# Substitutions in an antibody Fv directed at a HicB-like antitoxin domain protein

A tyrosine on one strand of the target stood out in the binding site, because the starting antibody both paired with its backbone and packed against it. The target was a HicB-like antitoxin of toxin-antitoxin system domain-containing protein from the PVC group, possibly a single domain of it. All structures and effects on binding described here were computed, and are plausible estimates rather than measurements.

Target sequence: MHNIRITAELTMDRQEGGYSVYCPEFDVYSQGETTEDAIQNIKEAVTGYIKAIGIEKALKEFNPPIRETLELSIK

Starting Fv: VH: EVQLVESGGGLVQPGGSLRLSCAASGFSIEVRAIHWVRQAPGKGLEWVGWIKPDEGKTNYADSVKGRFTISADTSKNTAYLQMNSLRAEDTAVYYCARPTRFYTYGKFLNNLIFYWGQGTLVTVSS VL: DIQMTQSPSSLSASVGDRVTITCRASQDISKYLAWYQQKPGKAPKLLIYSASRLQSGVPSRFSGSGSGTDFTLTISSLQPEDFATYYCQQTLSDSLTFGQGTKVEIK

Residues are numbered sequentially along each chain, not by an antibody scheme. In the starting model, heavy R101 and Y103 of CDR-H3 formed backbone hydrogen bonds with target Y29, while heavy F108 rested on target V28, A45 and Y49. Light K31 and R53 formed salt bridges with target E16 and D13, respectively. Each candidate was built on and compared with the best design so far, termed the reference.

(1) Heavy I113R put a charged side chain at a CDR-H3 position where isoleucine had no stable contact with the target. With this substitution, predicted binding came out far weaker than for the reference. The complex could not be modelled reliably, so contacts offered no explanation. The isoleucine may have supported the loop from within the antibody.

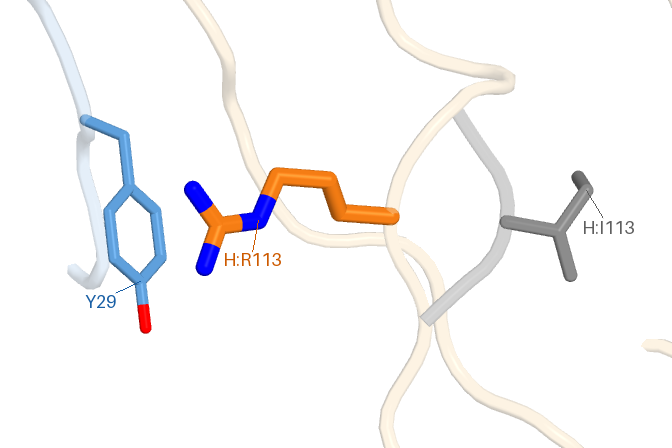
Heavy I113R is shown with the old side chain in gray, the new one in orange and target Y29 in blue. The close-ups each come from a single predicted structure, whose polar contacts are dashed; the description keeps to bonds found in a majority of the models.

(2) Heavy V31A shortened a CDR-H1 residue that lay against target E61. Swapping in alanine was predicted to leave the Fv a much weaker binder. No dependable placement on the target emerged. In this setting, valine may have helped seat CDR-H1 beside the target helix.

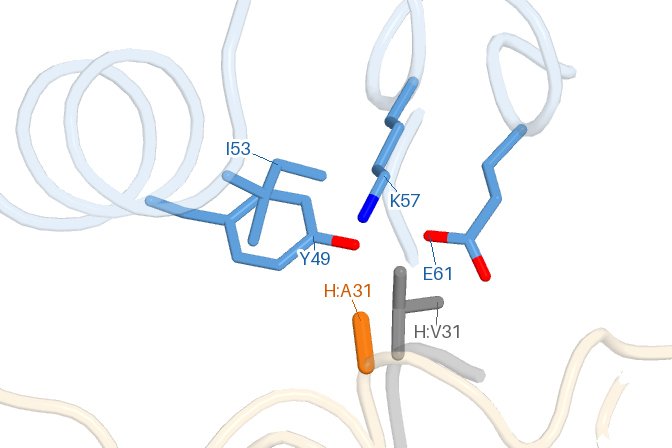
Heavy V31A is shown with target Y49, I53, K57 and E61.

(3) Heavy T100S/T104N altered two CDR-H3 threonines, the first packed against target Y29 and the second grazing target Q31. The candidate was assessed against the reference, and its predicted binding was judged worse. Heavy S100 stayed on target Y29 and added a hydrogen bond to target D27, heavy N104 remained marginal, and heavy F114 also reached target Y29. These gains did not explain the decline, which this candidate alone could not assign to either substitution.

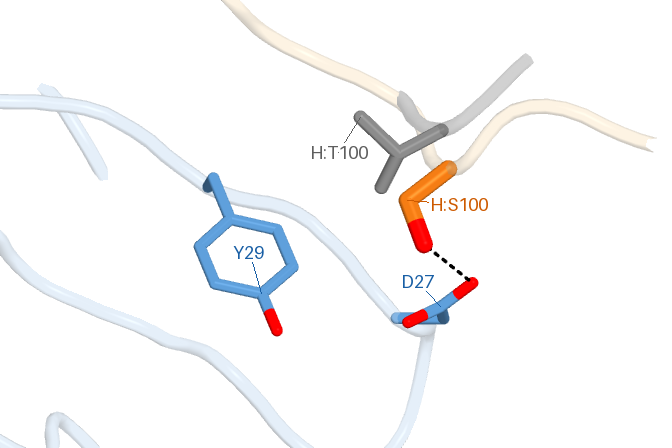
Heavy T100S is shown beside target D27 and Y29.

(4) Heavy F102L replaced a CDR-H3 ring that covered target Y29 and S30. Applied to the reference, it disfavored binding in the model. Leucine retained target Y29 but lost S30, although hydrogen bonds appeared from heavy R32 to the target F26 backbone and from light Q55 to target Y29. The branched side chain probably covered the strand less well than the broad phenyl ring.

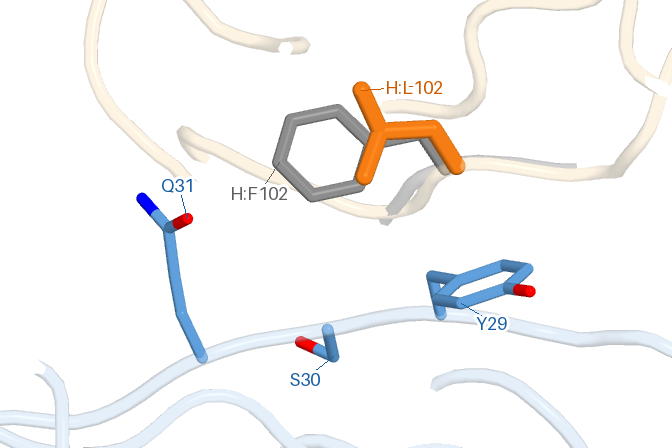
Heavy F102L is shown with target Y29, S30 and Q31.

(5) Heavy S28T/light S95P changed a CDR-H1 serine that brushed target E61 and a CDR-L3 serine with no lasting target contact. With this pair, computed binding came out weaker than for the reference. Neither new residue engaged the target steadily. The contacts said little about the cause, though either substitution could have altered the shape of its loop.

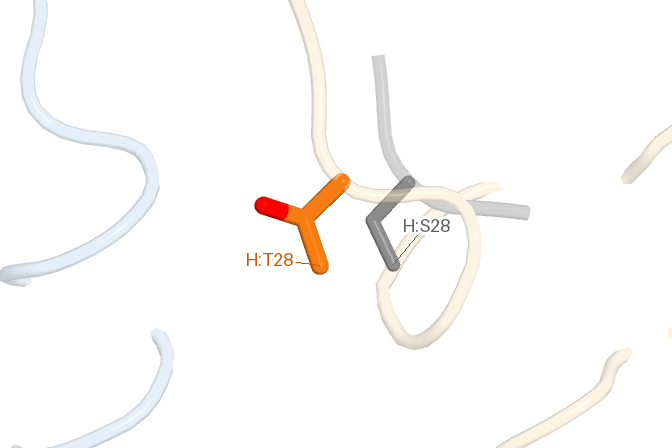
Heavy S28T is shown with no target residue near enough to be drawn.

(6) Heavy R32H exchanged a CDR-H1 arginine that formed a salt bridge with target D27. Swapping in histidine was predicted to make the Fv a stronger binder, and this candidate became the reference. Heavy H32 packed against target Y49. Hydrogen bonds formed from heavy Y115 to target D27 and from light Q55 to target Y29, while one from light Y49 to target S20 disappeared. The compact ring may have suited the target tyrosine while leaving the aspartate open to another partner.

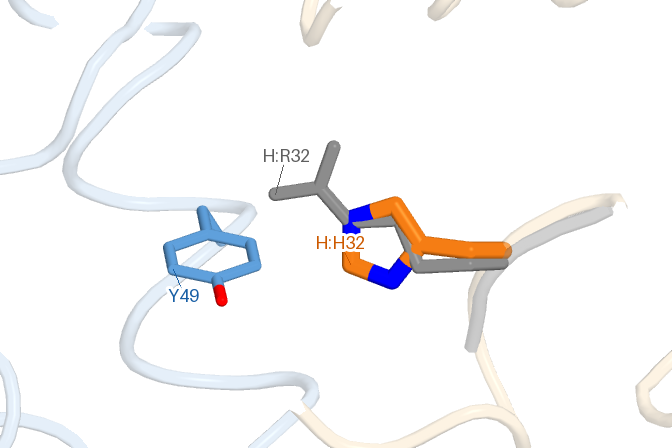
Heavy R32H is shown next to target Y49.

(7) Heavy R101L/Y103V replaced both CDR-H3 residues that paired with the backbone of target Y29. The arginine also formed a salt bridge with target E61, hydrogen-bonded to target Y49 and the F26 backbone, and lay along target V28 and Y49. The tyrosine bonded to target S30 and E44 and rested on target E44 and A45. Set against the reference, the candidate's predicted binding was judged far worse. No reliable complex was obtained. The aliphatic replacements could not form side-chain hydrogen bonds, a likely cause, although their effects were not separated.

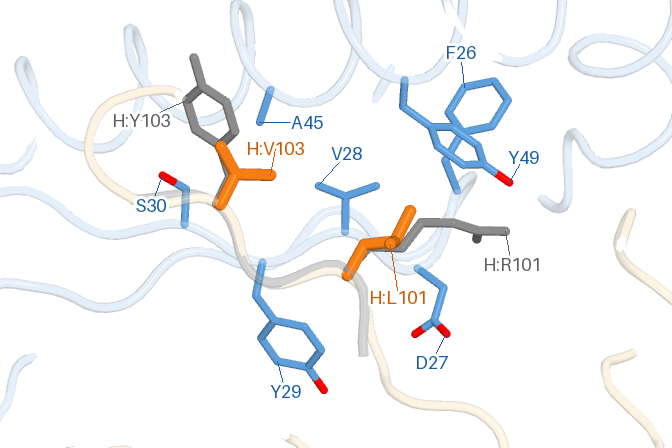
Heavy R101L/Y103V is shown with target F26, D27, V28, Y29, S30, A45 and Y49.

(8) Heavy G26D/F108W changed a CDR-H1 glycine without stable target contact and enlarged the CDR-H3 ring seated on target V28, A45 and Y49. Applied to the reference, the pair was predicted to disfavor binding. Tryptophan occupied the same patch, and heavy D26 just reached target N63. Heavy T100 gained a hydrogen bond to target D27, and light Y49 took over target S20 from light R53, which bonded to the target G17 backbone. Either the bulkier ring or the loss of a flexible glycine could have been responsible.

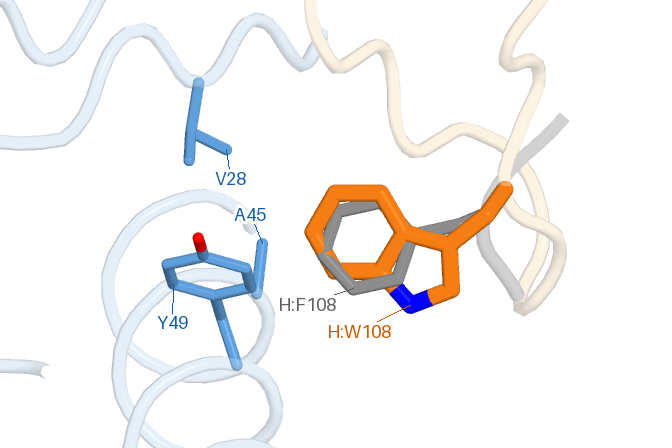
Heavy F108W is shown with target V28, A45 and Y49.

(9) Light K31N removed a CDR-L1 lysine that lay against target E16 and formed a salt bridge with it. With asparagine there, modelled binding came out far weaker than for the reference. The new residue made no steady contact, and the Fv shifted. Heavy F102 left target S30, heavy Y115 lost its bond to target D27 as heavy T100 gained one, and light R53 released target S20. The long, charged lysine probably anchored this edge of the interface.

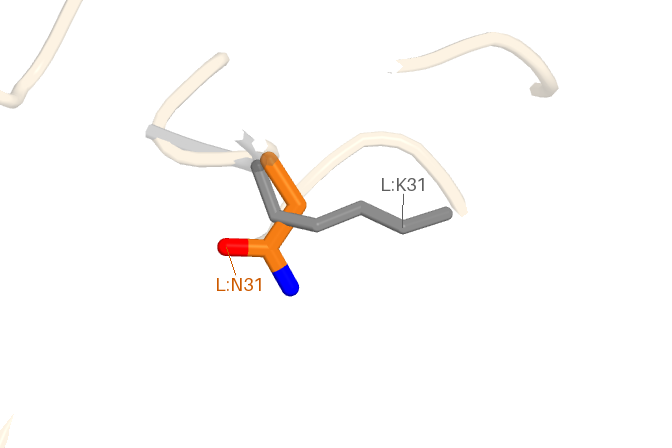
Light K31N is shown with no target residue within drawing distance.

(10) Heavy T104N, now alone, replaced a threonine that in this reference hydrogen-bonded to target Q31. Swapping in asparagine was predicted to leave an about equally good binder, and the reference was retained. Heavy N104 packed against target Q31 instead, as did heavy F102, and light Q55 settled against target Y29. The hydrogen bond therefore seemed replaceable. This pointed to heavy T100S as the liability in candidate 3, although the reference had since changed.

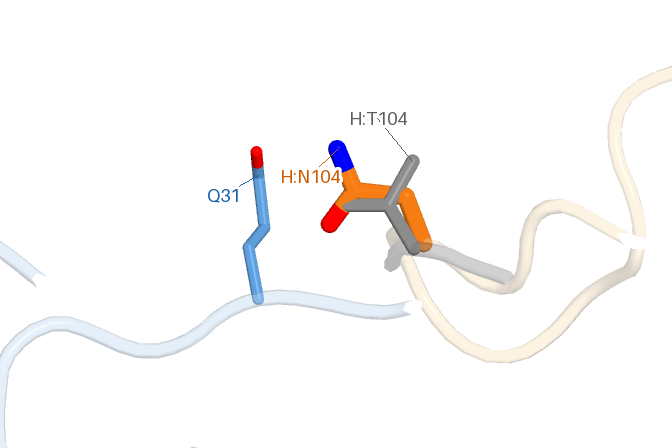
Heavy T104N is shown beside target Q31.

(11) Heavy Y103F/F108Y removed the hydroxyl from the tyrosine that bonded to target E44 and added one to the ring on target V28, A45 and Y49. The candidate was compared with the reference, and its computed binding was judged far worse. It could not be placed on the target with confidence. A lost bond to the glutamate and a polar group forced into a nonpolar patch were both plausible causes.

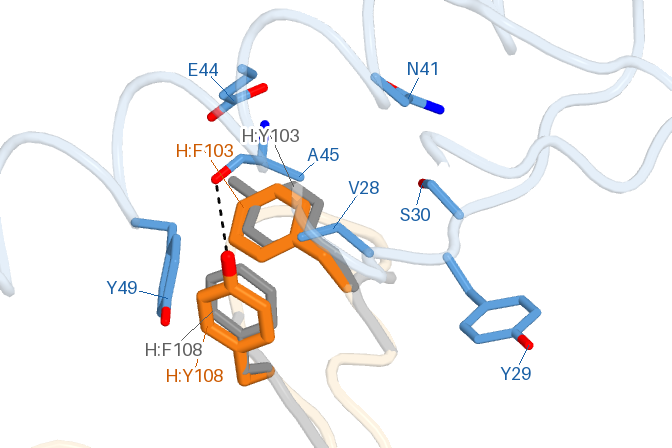
Heavy Y103F/F108Y is shown with target V28, Y29, S30, N41, E44, A45 and Y49.

(12) Heavy Y103S/light R53N shortened two side chains. The tyrosine linked target Y29 and S30 on the strand with E44 and A45 on the helix, and the CDR-L2 arginine formed a salt bridge with target D13 and hydrogen bonds with target S20 and Q31. Applied to the reference, the pair strongly disfavored predicted binding. No trustworthy arrangement resulted. Aromatic packing and a charge pair were presumably lost together, so neither could be singled out.

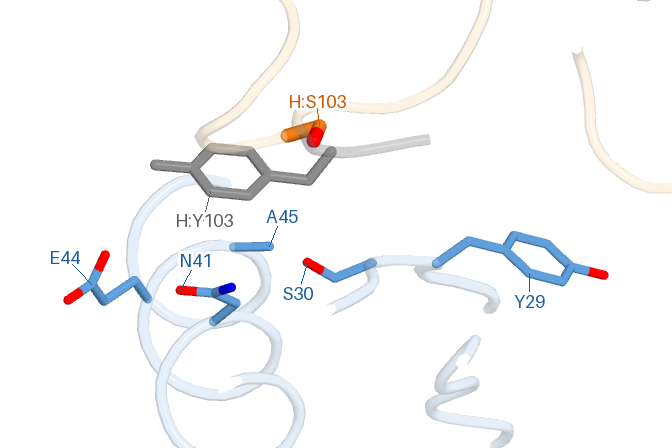
Heavy Y103S is shown with target Y29, S30, N41, E44 and A45.

(13) Heavy R101W replaced the arginine that contacted target F26, V28, Y29, Y49 and E61. With tryptophan, predicted binding came out far weaker than for the reference. The new residue kept the backbone pairing with target Y29, packed against target V28, Y49 and A52, and bonded to the target A45 backbone. However, the salt bridge and the hydrogen bonds to target F26 and Y49 were gone. Among other rearrangements, heavy F108 lost target V28, and light-chain bonds to target Y29 and Q31 broke. Added packing apparently could not replace the arginine's charge and polar network.

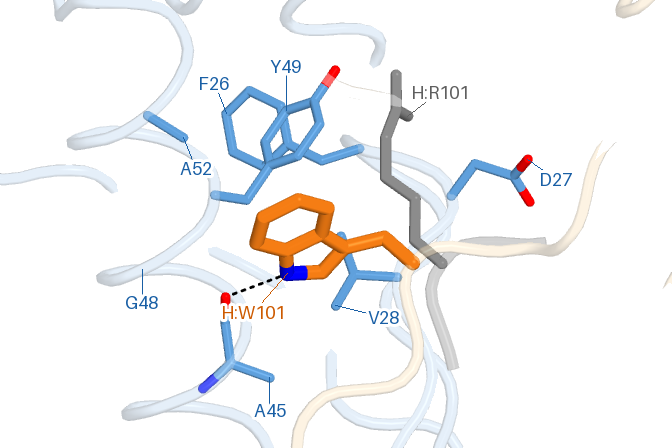
Heavy R101W is shown with target F26, D27, V28, A45, G48, Y49 and A52.

(14) Heavy F108W, this time alone, enlarged the ring lying on target V28, A45 and Y49. Swapping it in was predicted to leave a much weaker binder. Tryptophan touched the same residues, but the Fv moved, breaking the salt bridge from light K31 to target E16 and the bond from light R53 to target S20. The patch probably accepted the larger ring only at a cost elsewhere, consistent with the milder decline of candidate 8.

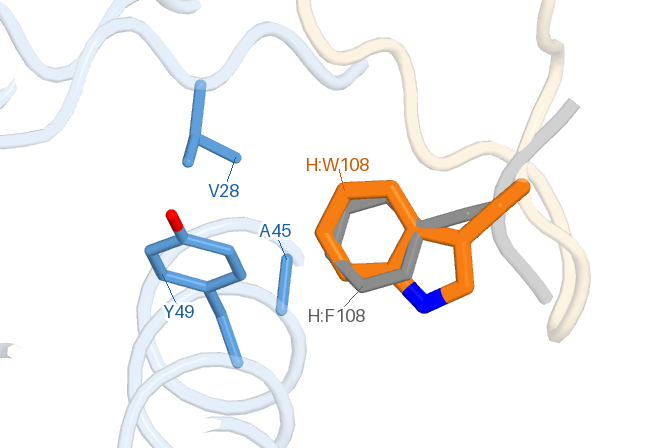
Heavy F108W is shown alongside target V28, A45 and Y49.

(15) Heavy V31A/Y105G trimmed the CDR-H1 valine, which now rested on target I53, and removed a CDR-H3 ring that had no stable target contact. The candidate was weighed against the reference, and its predicted binding was judged far better, making it the new reference. Heavy A31 only grazed target I53 and heavy G105 made no steady contact, so the contacts did not explain the gain. Glycine may have let CDR-H3 adopt a more favorable shape. Heavy V31A had fared badly in candidate 2, but its neighbor was then heavy R32, so neither substitution could be credited alone.

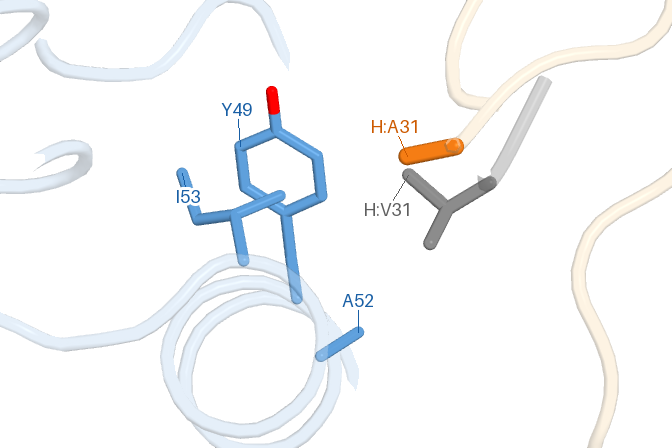
Heavy V31A is shown with target Y49, A52 and I53.

(16) Heavy F102Y added a hydroxyl to the ring spanning target Y29, S30 and Q31. Applied to the reference, it was roughly binding-neutral in the model and was not carried forward. Tyrosine covered the same residues, although light R53 lost its hydrogen bond to target Q31. The shared six-membered ring seemed to supply what this surface needed.

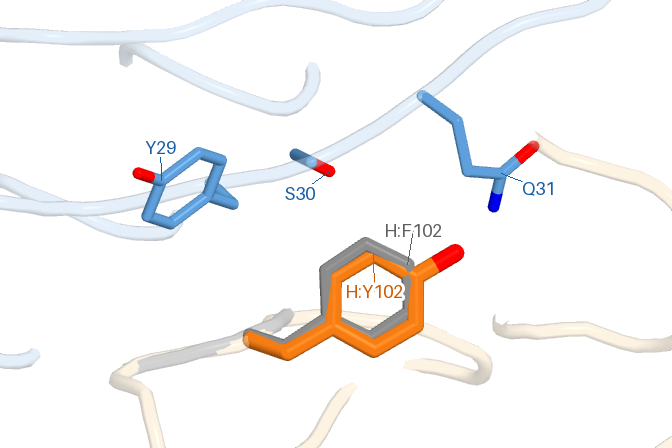
Heavy F102Y is shown with target Y29, S30 and Q31.

(17) Heavy H32Y/light Y49L changed a histidine now only in slight contact with target Y49 and a framework tyrosine that skimmed target S20 and Y29. With both substitutions, computed binding came out weaker than for the reference. Light L49 made no stable contact, and light S52 reached target E16. Heavy Y32 and R98 engaged target D27, while heavy Y115 lost its bond to it and light Q55 lost its bond to target Y29. This partly reversed the rearrangement in candidate 6, suggesting that a longer residue at heavy position 32 was unhelpful, although the light substitution may have contributed.

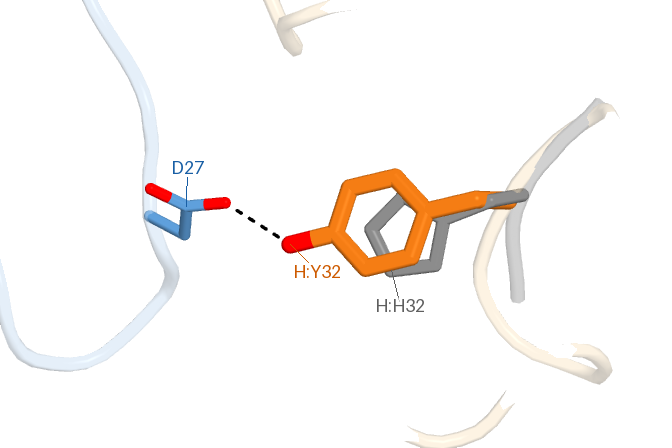
Heavy H32Y is shown next to target D27.

(18) Heavy F102H placed a smaller, more polar ring where phenylalanine covered target Y29, S30 and Q31. Swapping in histidine was predicted to leave a weaker binder. It retained only target Y29, and light K31 and R53 lost their bonds to target E16 and Q31, respectively. New contacts from heavy R101 to target D27 and from light S60 to target Q15 apparently did not compensate. As with leucine, incomplete coverage of the strand was the likely cause.

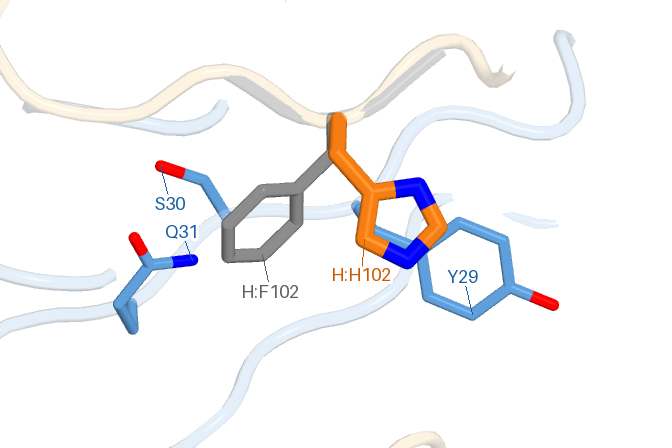
Heavy F102H is shown with target Y29, S30 and Q31.

The best design overall was candidate 15, which carried heavy V31A/R32H/Y105G relative to the start. Its predicted binding was far better than that of the starting Fv, and its interface was modelled with confidence.

Final Fv: VH: EVQLVESGGGLVQPGGSLRLSCAASGFSIEAHAIHWVRQAPGKGLEWVGWIKPDEGKTNYADSVKGRFTISADTSKNTAYLQMNSLRAEDTAVYYCARPTRFYTGGKFLNNLIFYWGQGTLVTVSS VL: DIQMTQSPSSLSASVGDRVTITCRASQDISKYLAWYQQKPGKAPKLLIYSASRLQSGVPSRFSGSGSGTDFTLTISSLQPEDFATYYCQQTLSDSLTFGQGTKVEIK

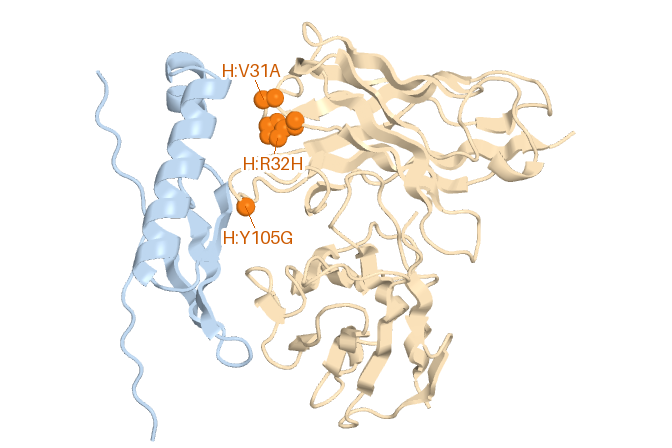
The whole final complex is shown with the target in pale blue, the binder in pale orange and the side chains that differ from the start as orange spheres.

The predictions favored a CDR-H3 that paired with the backbone of target Y29 and reached onto the neighboring helices. Its core was arginine at heavy 101 for target F26, Y49 and E61, phenylalanine or tyrosine at heavy 102 across target Y29 to Q31, and phenylalanine at heavy 108 on target V28, A45 and Y49. Tyrosine at heavy 103, facing target E44, also appeared important, although it was never changed alone.

Around this core, the models favored lysine at light 31 opposite target E16 and, less certainly, arginine at light 53 opposite target D13. They preferred histidine at heavy 32 and, with it in place, alanine at heavy 31 together with glycine at heavy 105. Heavy 104 accepted threonine or asparagine. The predictions argued against tryptophan at heavy 101 or 108, leucine or histidine at heavy 102, arginine at heavy 113, and shortening the basic light-chain residues that faced the target's acidic edge.